The target is a PqqD family protein from Gammaproteobacteria incertae sedis.

Target sequence: MKMDLDKTKYFFRIVPFNAEGEQISVIDVLENFSANELDAWLGTVVALADGQHTVQELFDHLGGHYEAGPPESFETTLGSVFDRLLEAEVIRLGDEQVELPEYLAVPFNLQERETAIESMVSDGYITQEHLTKH

Starting binder sequence: PSLRERLERLDRALREAHERFRASGGKSEEAAEELSRVASEAIAAIERFENSEEVESEEDRELIQEAHERFFQVLPAIVLYNFQ

Predicted starting complex, target first:
Amino acid sequence: MKMDLDKTKYFFRIVPFNAEGEQISVIDVLENFSANELDAWLGTVVALADGQHTVQELFDHLGGHYEAGPPESFETTLGSVFDRLLEAEVIRLGDEQVELPEYLAVPFNLQERETAIESMVSDGYITQEHLTKH
Amino acid sequence: PSLRERLERLDRALREAHERFRASGGKSEEAAEELSRVASEAIAAIERFENSEEVESEEDRELIQEAHERFFQVLPAIVLYNFQ
Repeated sequence: MKMDLDKTKYFFRIVPFNAEGEQISVIDVLENFSANELDAWLGTVVALADGQHTVQELFDHLGGHYEAGPPESFETTLGSVFDRLLEAEVIRLGDEQVELPEYLAVPFNLQERETAIESMVSDGYITQEHLTKH
Repeated sequence: PSLRERLERLDRALREAHERFRASGGKSEEAAEELSRVASEAIAAIERFENSEEVESEEDRELIQEAHERFFQVLPAIVLYNFQ
């Protein structure tokens, strides 16, 4: 099974995330900031999705842990992880490095919630109407 | 010790090191360093056995597959600790 993933692109989060040790969750800002726990590989990619690395750089870093080089199943499995995150609109790809706003760059559970939300509204990431509706 | 016996020992050690790292909440530098060390030894043992002439039985192939799967499941812990 082949995936048409352009590994020359930079990958970056477009949703906030929580990080508690190894457990990574994504935050759904439109559903009252609910947290959705991710399995280990989905969470790892999300945690590393800072916009400063290409997909290829991540593949190379992870594959470098194999002395004889990674097996074919490694490429397929990691590609599927990316496909799932892209389809769910948790990450996005871009042609250039992306500097994330603080509310996407830093784990949300380590931020002052009110300050982060003010920044989201100020940037147009969410609207005040979404906040008052909940 | 045989290549199979070495793999069995290191695969068990990998499981135990991972459990100790998780028990620390993923925060212990000492547990992380041990996990990384054992993981490096485990993958080397997997690759050496699977590429050897000693692999003969379905049980051998099952051991190799299980060890590969465990190593793959441990990688996230190592990567997240070193990048965050």

Every structure here is computed, and every binding outcome is a prediction drawn from those structures, not a measurement.

## Round 1: position 72

The first swap puts serine in place of Phe72, a residue of the binder's third helix that packs against the target's Trp41 and Thr77 and makes a backbone hydrogen bond to Trp41. Applied to this binder, it is predicted to be highly detrimental, so the starting design remains the reference. No reliable bound pose emerges. The starting interface may depend on the lost ring.

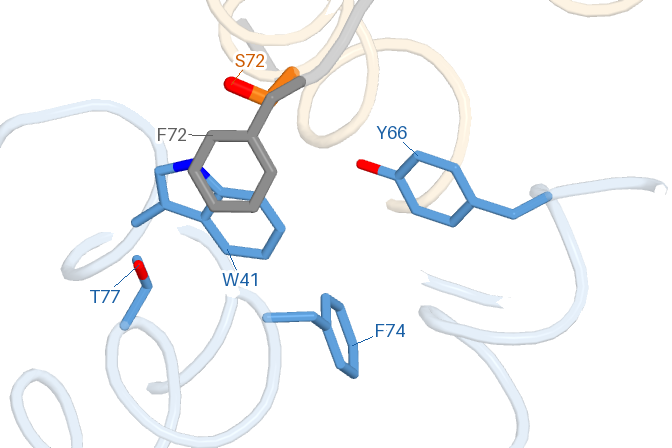
Serine (orange) in place of Phe72 (gray), with the target's Trp41, Tyr66, Phe74 and Thr77 in blue. These views use one predicted model apiece and draw its polar contacts as dashes; the text follows the consensus of the predictions, so the two can differ.

## Round 2: positions 26 and 47

Serine replaces Gly26, a loop residue with no lasting target contact, and glutamine replaces Glu47 in the second helix. Glu47 lies against the target's Glu67 and Ala68 and hydrogen-bonds to the Ala68 backbone. Adding both should make binding tighter, and this becomes the reference.

Ser26 rests against the target's Gly21, while Gln47 hydrogen-bonds to the backbone of Glu67, Ala68 and Gly69. The binder's His18 and Ala44 gain contacts with Glu22 and Glu67, respectively. A neutral amide plausibly relieves repulsion from Glu67, though either swap could account for the gain.

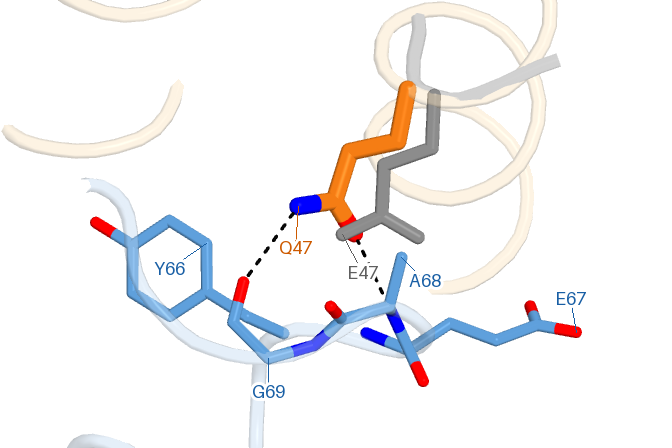
Glutamine in place of Glu47, with the target's Tyr66, Glu67, Ala68 and Gly69.

## Round 3: position 83

Arginine goes in place of Phe83, which sits at the end of the third helix against the target's Leu48, His53 and His61. The predicted verdict is an improved binder, and it takes over as the reference. Arg83 keeps only the Leu48 contact, so the contacts do not explain the gain.

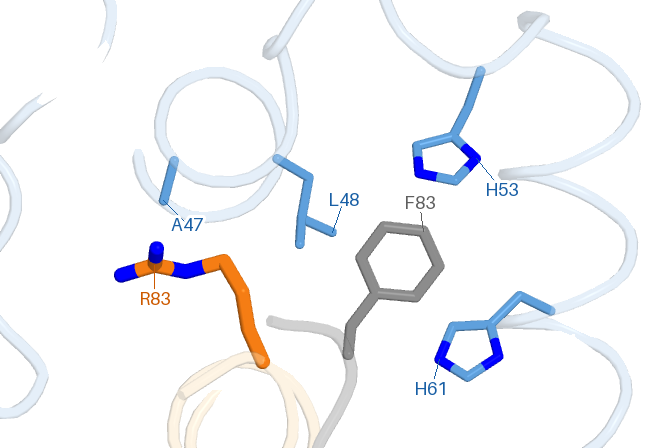
Arginine in place of Phe83, with the target's Ala47, Leu48, His53 and His61.

## Round 4: positions 71 and 79

This round puts methionine in place of Phe71 and isoleucine in place of Val79, both in the third helix. Phe71 packs against the target's His65 and Tyr66, and Val79 against Thr44 and Leu62. Our model estimates that the pair diminishes binding, and the reference stands.

Met71 only grazes Tyr66, while Ile79 meets Trp41, His61 and Leu62. Other contacts shift, and the binder's Gln47 loses its bond to the Glu67 backbone. The missing ring at 71 is a likely cause, but the swaps are not separated here.

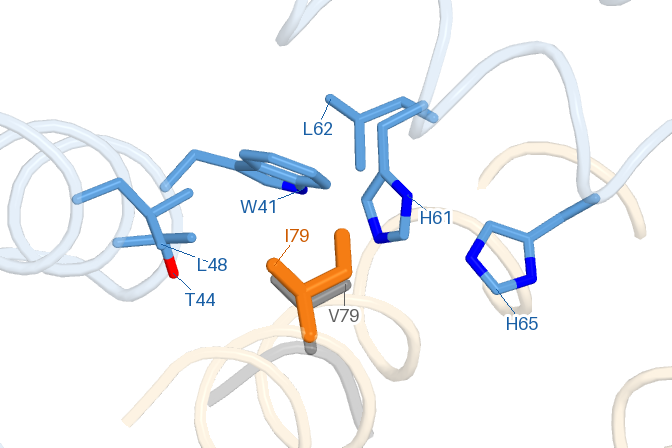
Isoleucine in place of Val79, with the target's Trp41, Thr44, Leu48, His61, Leu62 and His65.

## Round 5: positions 67 and 68

In the binder's third helix, glycine replaces Ala67, which has no consistent target contact, and tyrosine replaces His68, which brushes the target's Tyr66 and Pro71. With both included, the binder is expected to outbind the reference, and so succeeds it.

Tyr68 packs against both loop residues, while Gly67 stays out of contact. The larger ring probably covers the tyrosine and proline better, although it is not tested alone.

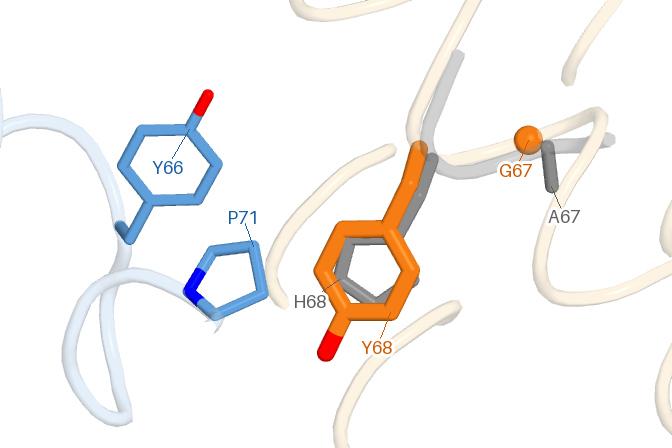
Tyrosine in place of His68 and glycine in place of Ala67, with the target's Tyr66 and Pro71.

## Round 6: positions 72 and 76

Tyrosine takes the place of Phe72, which now touches the target's Trp41, Phe74 and Thr77. Glycine takes the place of Pro76, one helical turn along, which rests on Ala40 and Trp41. The modelled variant grips the target far worse and is dropped.

Tyr72 keeps only its packing on Trp41, without the backbone hydrogen bond, and Gly76 hardly reaches Thr44. The binder's Leu80 also loses its contacts. A poorly accommodated hydroxyl, the loss of proline's rigid ring, or both could be responsible.

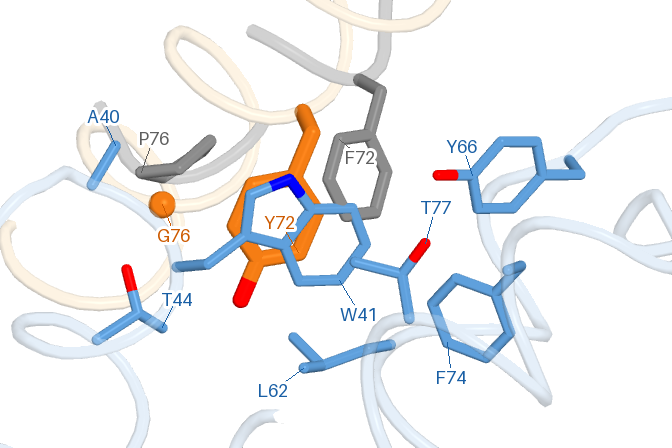
Tyrosine in place of Phe72 and glycine in place of Pro76, with the target's Ala40, Trp41, Thr44, Leu62, Tyr66, Phe74 and Thr77.

## Round 7: position 72

Methionine in place of Phe72 is the only swap, again at the spot bounded by the target's Trp41, Phe74 and Thr77. It is predicted to be detrimental to binding, leaving the reference unchanged. Met72 holds both Trp41 interactions but misses Phe74 and Thr77. A flexible chain may fit this site less well than a flat ring.

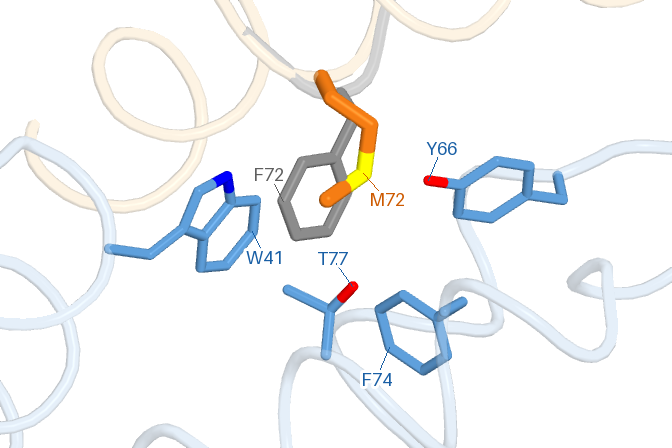
Methionine in place of Phe72, with the target's Trp41, Tyr66, Phe74 and Thr77.

## Round 8: positions 43 and 71

Valine replaces Ile43, which meets the target's Tyr66 from the second helix, and leucine replaces Phe71, the partner of His65 and Tyr66. Adding the two should make binding much weaker, so neither is kept.

Val43 still reaches Tyr66, but Leu71 makes no stable contact, and the binder's Ala44 leaves Glu67. This points toward position 71, without clearing the valine.

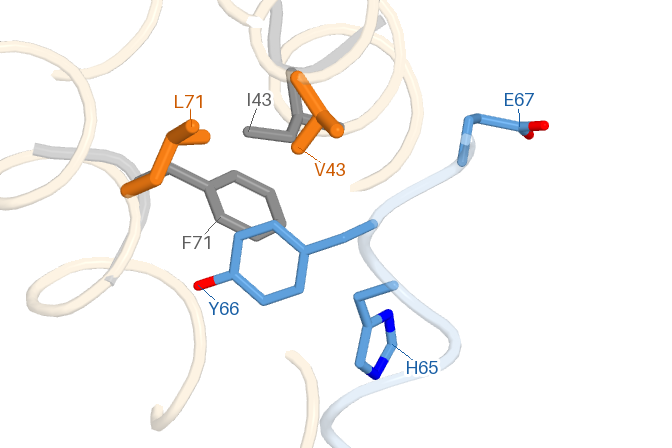
Valine in place of Ile43 and leucine in place of Phe71, with the target's His65, Tyr66 and Glu67.

## Round 9: positions 44 and 72

Valine goes in place of Ala44, a second-helix residue against the target's Glu67, and histidine in place of Phe72, beside Trp41, Phe74 and Thr77. The computed verdict is a severely impaired binder, and the reference holds.

Val44 still touches Glu67. His72 keeps Trp41 but trades Phe74 and Thr77 for packing and a hydrogen bond with Tyr66. The polar ring may sit differently, or the branched valine may suit its helix poorly.

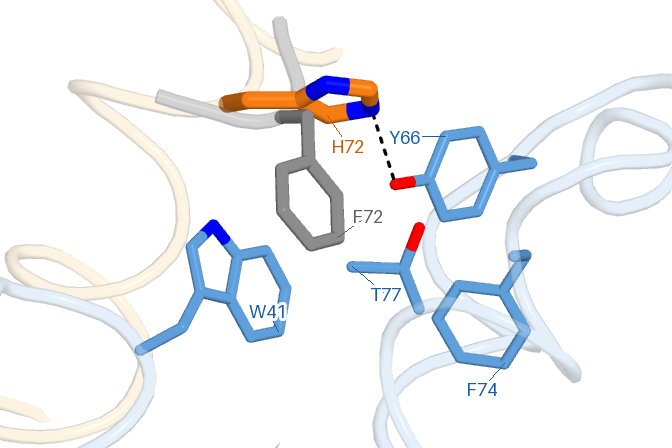
Histidine in place of Phe72, with the target's Trp41, Tyr66, Phe74 and Thr77.

## Round 10: positions 72 and 83

Serine again replaces Phe72, which contacts the target's Trp41, Phe74 and Thr77, while phenylalanine returns in place of Arg83, next to Leu48. Our model estimates that binding hardly changes, and the reference is retained.

Ser72 keeps just the backbone hydrogen bond to Trp41, and Phe83 lies against Leu48. The contacts do not explain this tolerance, given round 1. The swaps from rounds 2 and 5 may make the binder less dependent on a ring at 72.

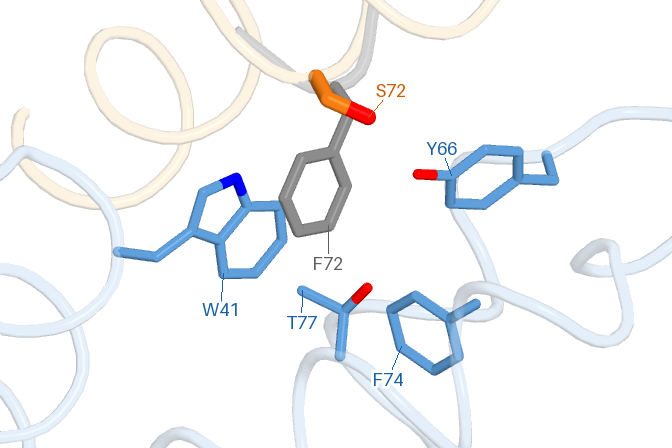
Serine in place of Phe72, with the target's Trp41, Tyr66, Phe74 and Thr77.

## Round 11: position 83

Glutamine goes in place of Arg83, whose partner is the target's Leu48. With it included, the binder is expected to track the reference closely, and arginine stays. Gln83 also rests on Leu48, which suggests that positive charge is not required here.

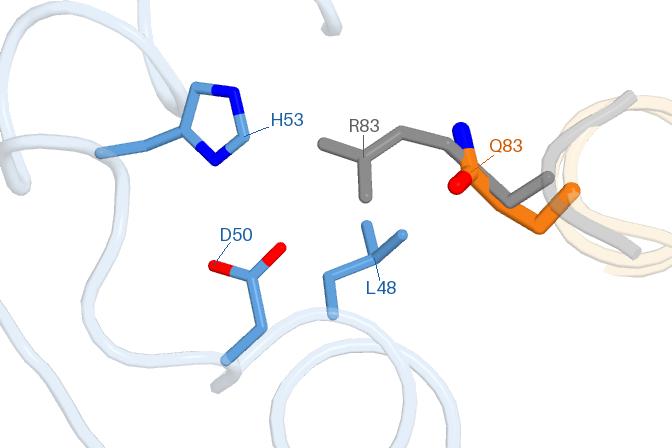
Glutamine in place of Arg83, with the target's Leu48, Asp50 and His53.

## Round 12: position 71

Threonine replaces Phe71, the ring against the target's His65 and Tyr66. The modelled binder grips far worse, and the swap is discarded.

Thr71 hydrogen-bonds to Tyr66 but loses the packing. The binder's Ala44 parts from Glu67, and Gln47 loses its bond to the Ala68 backbone. A small polar group apparently cannot support this target loop as the ring does.

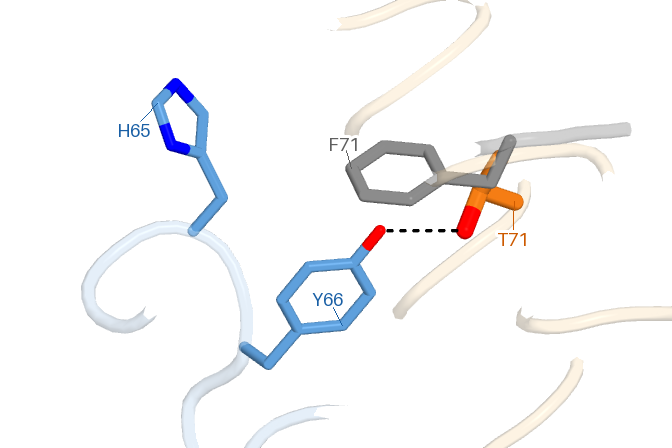
Threonine in place of Phe71, with the target's His65 and Tyr66.

## Round 13: position 72

Tryptophan goes in place of Phe72, among the target's Trp41, Phe74 and Thr77. This is predicted to be roughly neutral for binding, so phenylalanine stays. Trp72 preserves the same packing and backbone hydrogen bond, suggesting room for a larger ring but no reward for it.

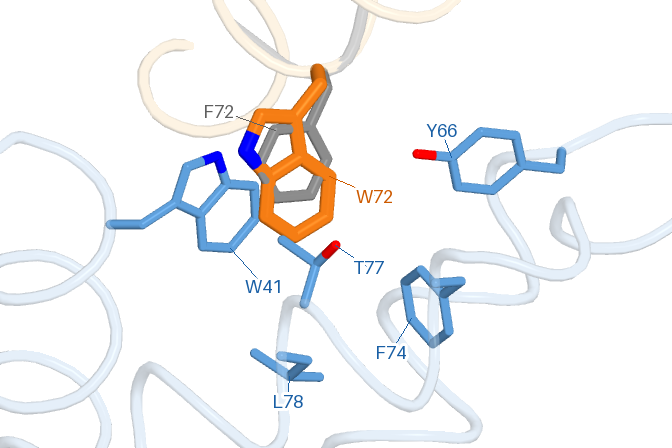
Tryptophan in place of Phe72, with the target's Trp41, Tyr66, Phe74, Thr77 and Leu78.

## Round 14: positions 47 and 80

Tyrosine replaces Gln47, which bonds to the target's backbone from Glu67 to Gly69, and asparagine replaces Leu80, which packs against Glu22 and Thr44 from the third helix. Adding these should make binding far weaker, and the reference is kept.

The variant has no dependable pose. Tyrosine probably cannot reproduce the amide's bonds, and asparagine offers less nonpolar surface than leucine, but their shares are unknown.

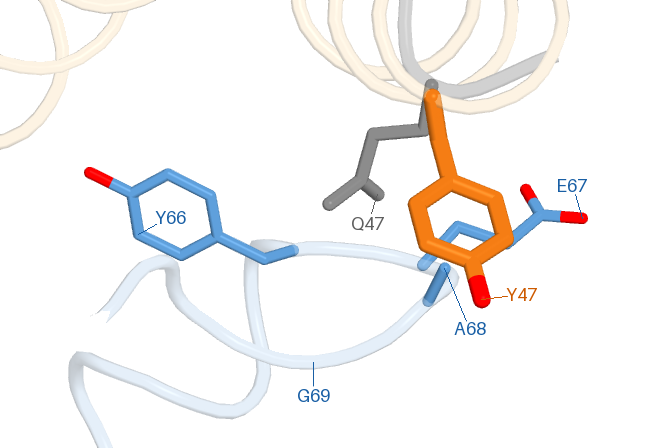
Tyrosine in place of Gln47, laid onto the earlier design's pose, with the target's Tyr66, Glu67, Ala68 and Gly69.

## Round 15: positions 79 and 83

Aspartate goes in place of Val79, which touches the target's Leu62, and lysine in place of Arg83, which touches Leu48. The predicted verdict is a greatly impaired binder, and both swaps are set aside.

Asp79 hydrogen-bonds to His61 and His65 while still meeting Leu62. Lys83 merely skims His61, and the binder's Leu80 loses Thr44. Placing a charge against Leu62 may cost more than the new bonds repay, though lysine could contribute too.

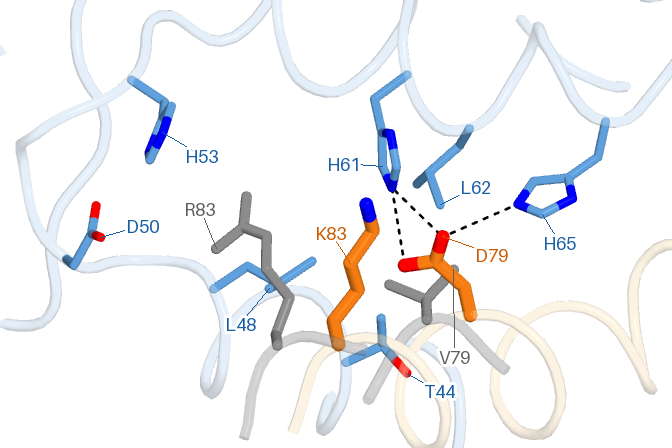
Aspartate in place of Val79 and lysine in place of Arg83, with the target's Thr44, Leu48, Asp50, His53, His61, Leu62 and His65.

## Round 16: position 71

Leucine replaces Phe71, this time alone, beside the target's His65 and Tyr66. Our model estimates that it sharply diminishes binding, and the reference stands.

Leu71 again has no lasting contact, and the binder's Ala44 loses Glu67. A new salt bridge from Arg83 to the target's Asp50 does not make up for it. Leucine alone could therefore explain round 8, and nonpolar character seems insufficient without the ring.

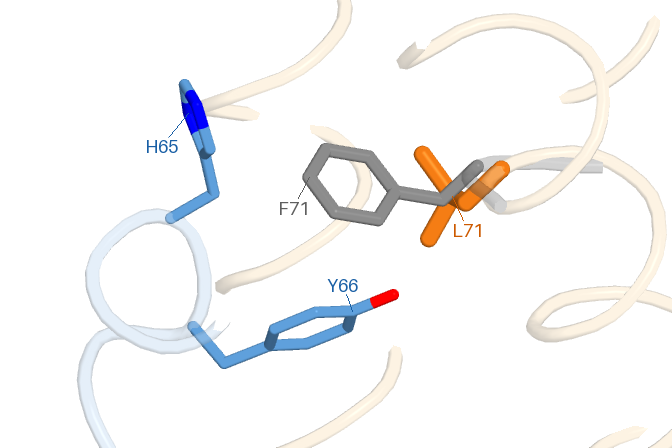
Leucine in place of Phe71, with the target's His65 and Tyr66.

## The resulting design

The best design is the reference from round 5, carrying Ser26, Gln47, Gly67, Tyr68 and Arg83. It is predicted to bind far better than the start, with a confidently modelled interface.

Final sequence: PSLRERLERLDRALREAHERFRASGSKSEEAAEELSRVASEAIAAIQRFENSEEVESEEDRELIQEGYERFFQVLPAIVLYNRQ

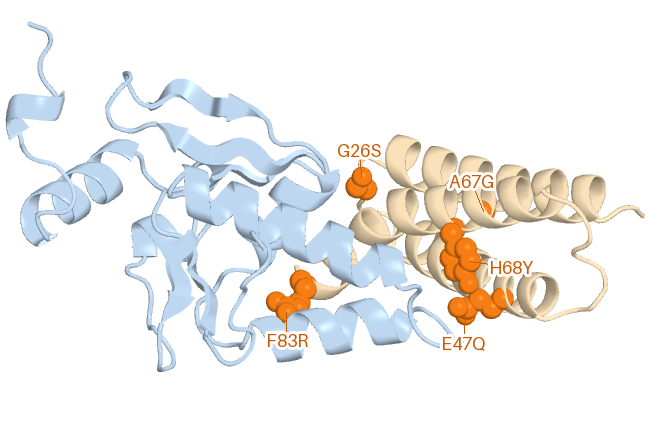
The final complex, with the target pale blue, the binder pale orange and side chains that differ from the start as orange spheres.

## What this target wants

The predictions favor aromatic packing around the target's His65, Tyr66 and Pro71. Binder Phe71 is the clearest requirement, as every design replacing it falls behind, and Tyr68 belongs to a favorable pair. They also favor neutral Gln47 bonding to the target's Glu67 to Gly69 backbone, introduced together with Ser26, which joins binder His18 and Arg22 around the target's Glu22.

Along the target's Trp41 helix and Leu62, the favored design keeps nonpolar Leu75, Pro76, Val79 and Leu80. Phenylalanine or tryptophan is the safest choice at binder position 72, although serine is tolerated in one background. Arginine and glutamine serve about equally at 83.

The predictions argue against leucine or threonine at 71 and methionine at 72. On evidence from paired swaps only, they also discourage a negative charge at 47 or 79, tyrosine at 47, and trading nonpolar packing at 72, 76 or 80 for polar groups or glycine.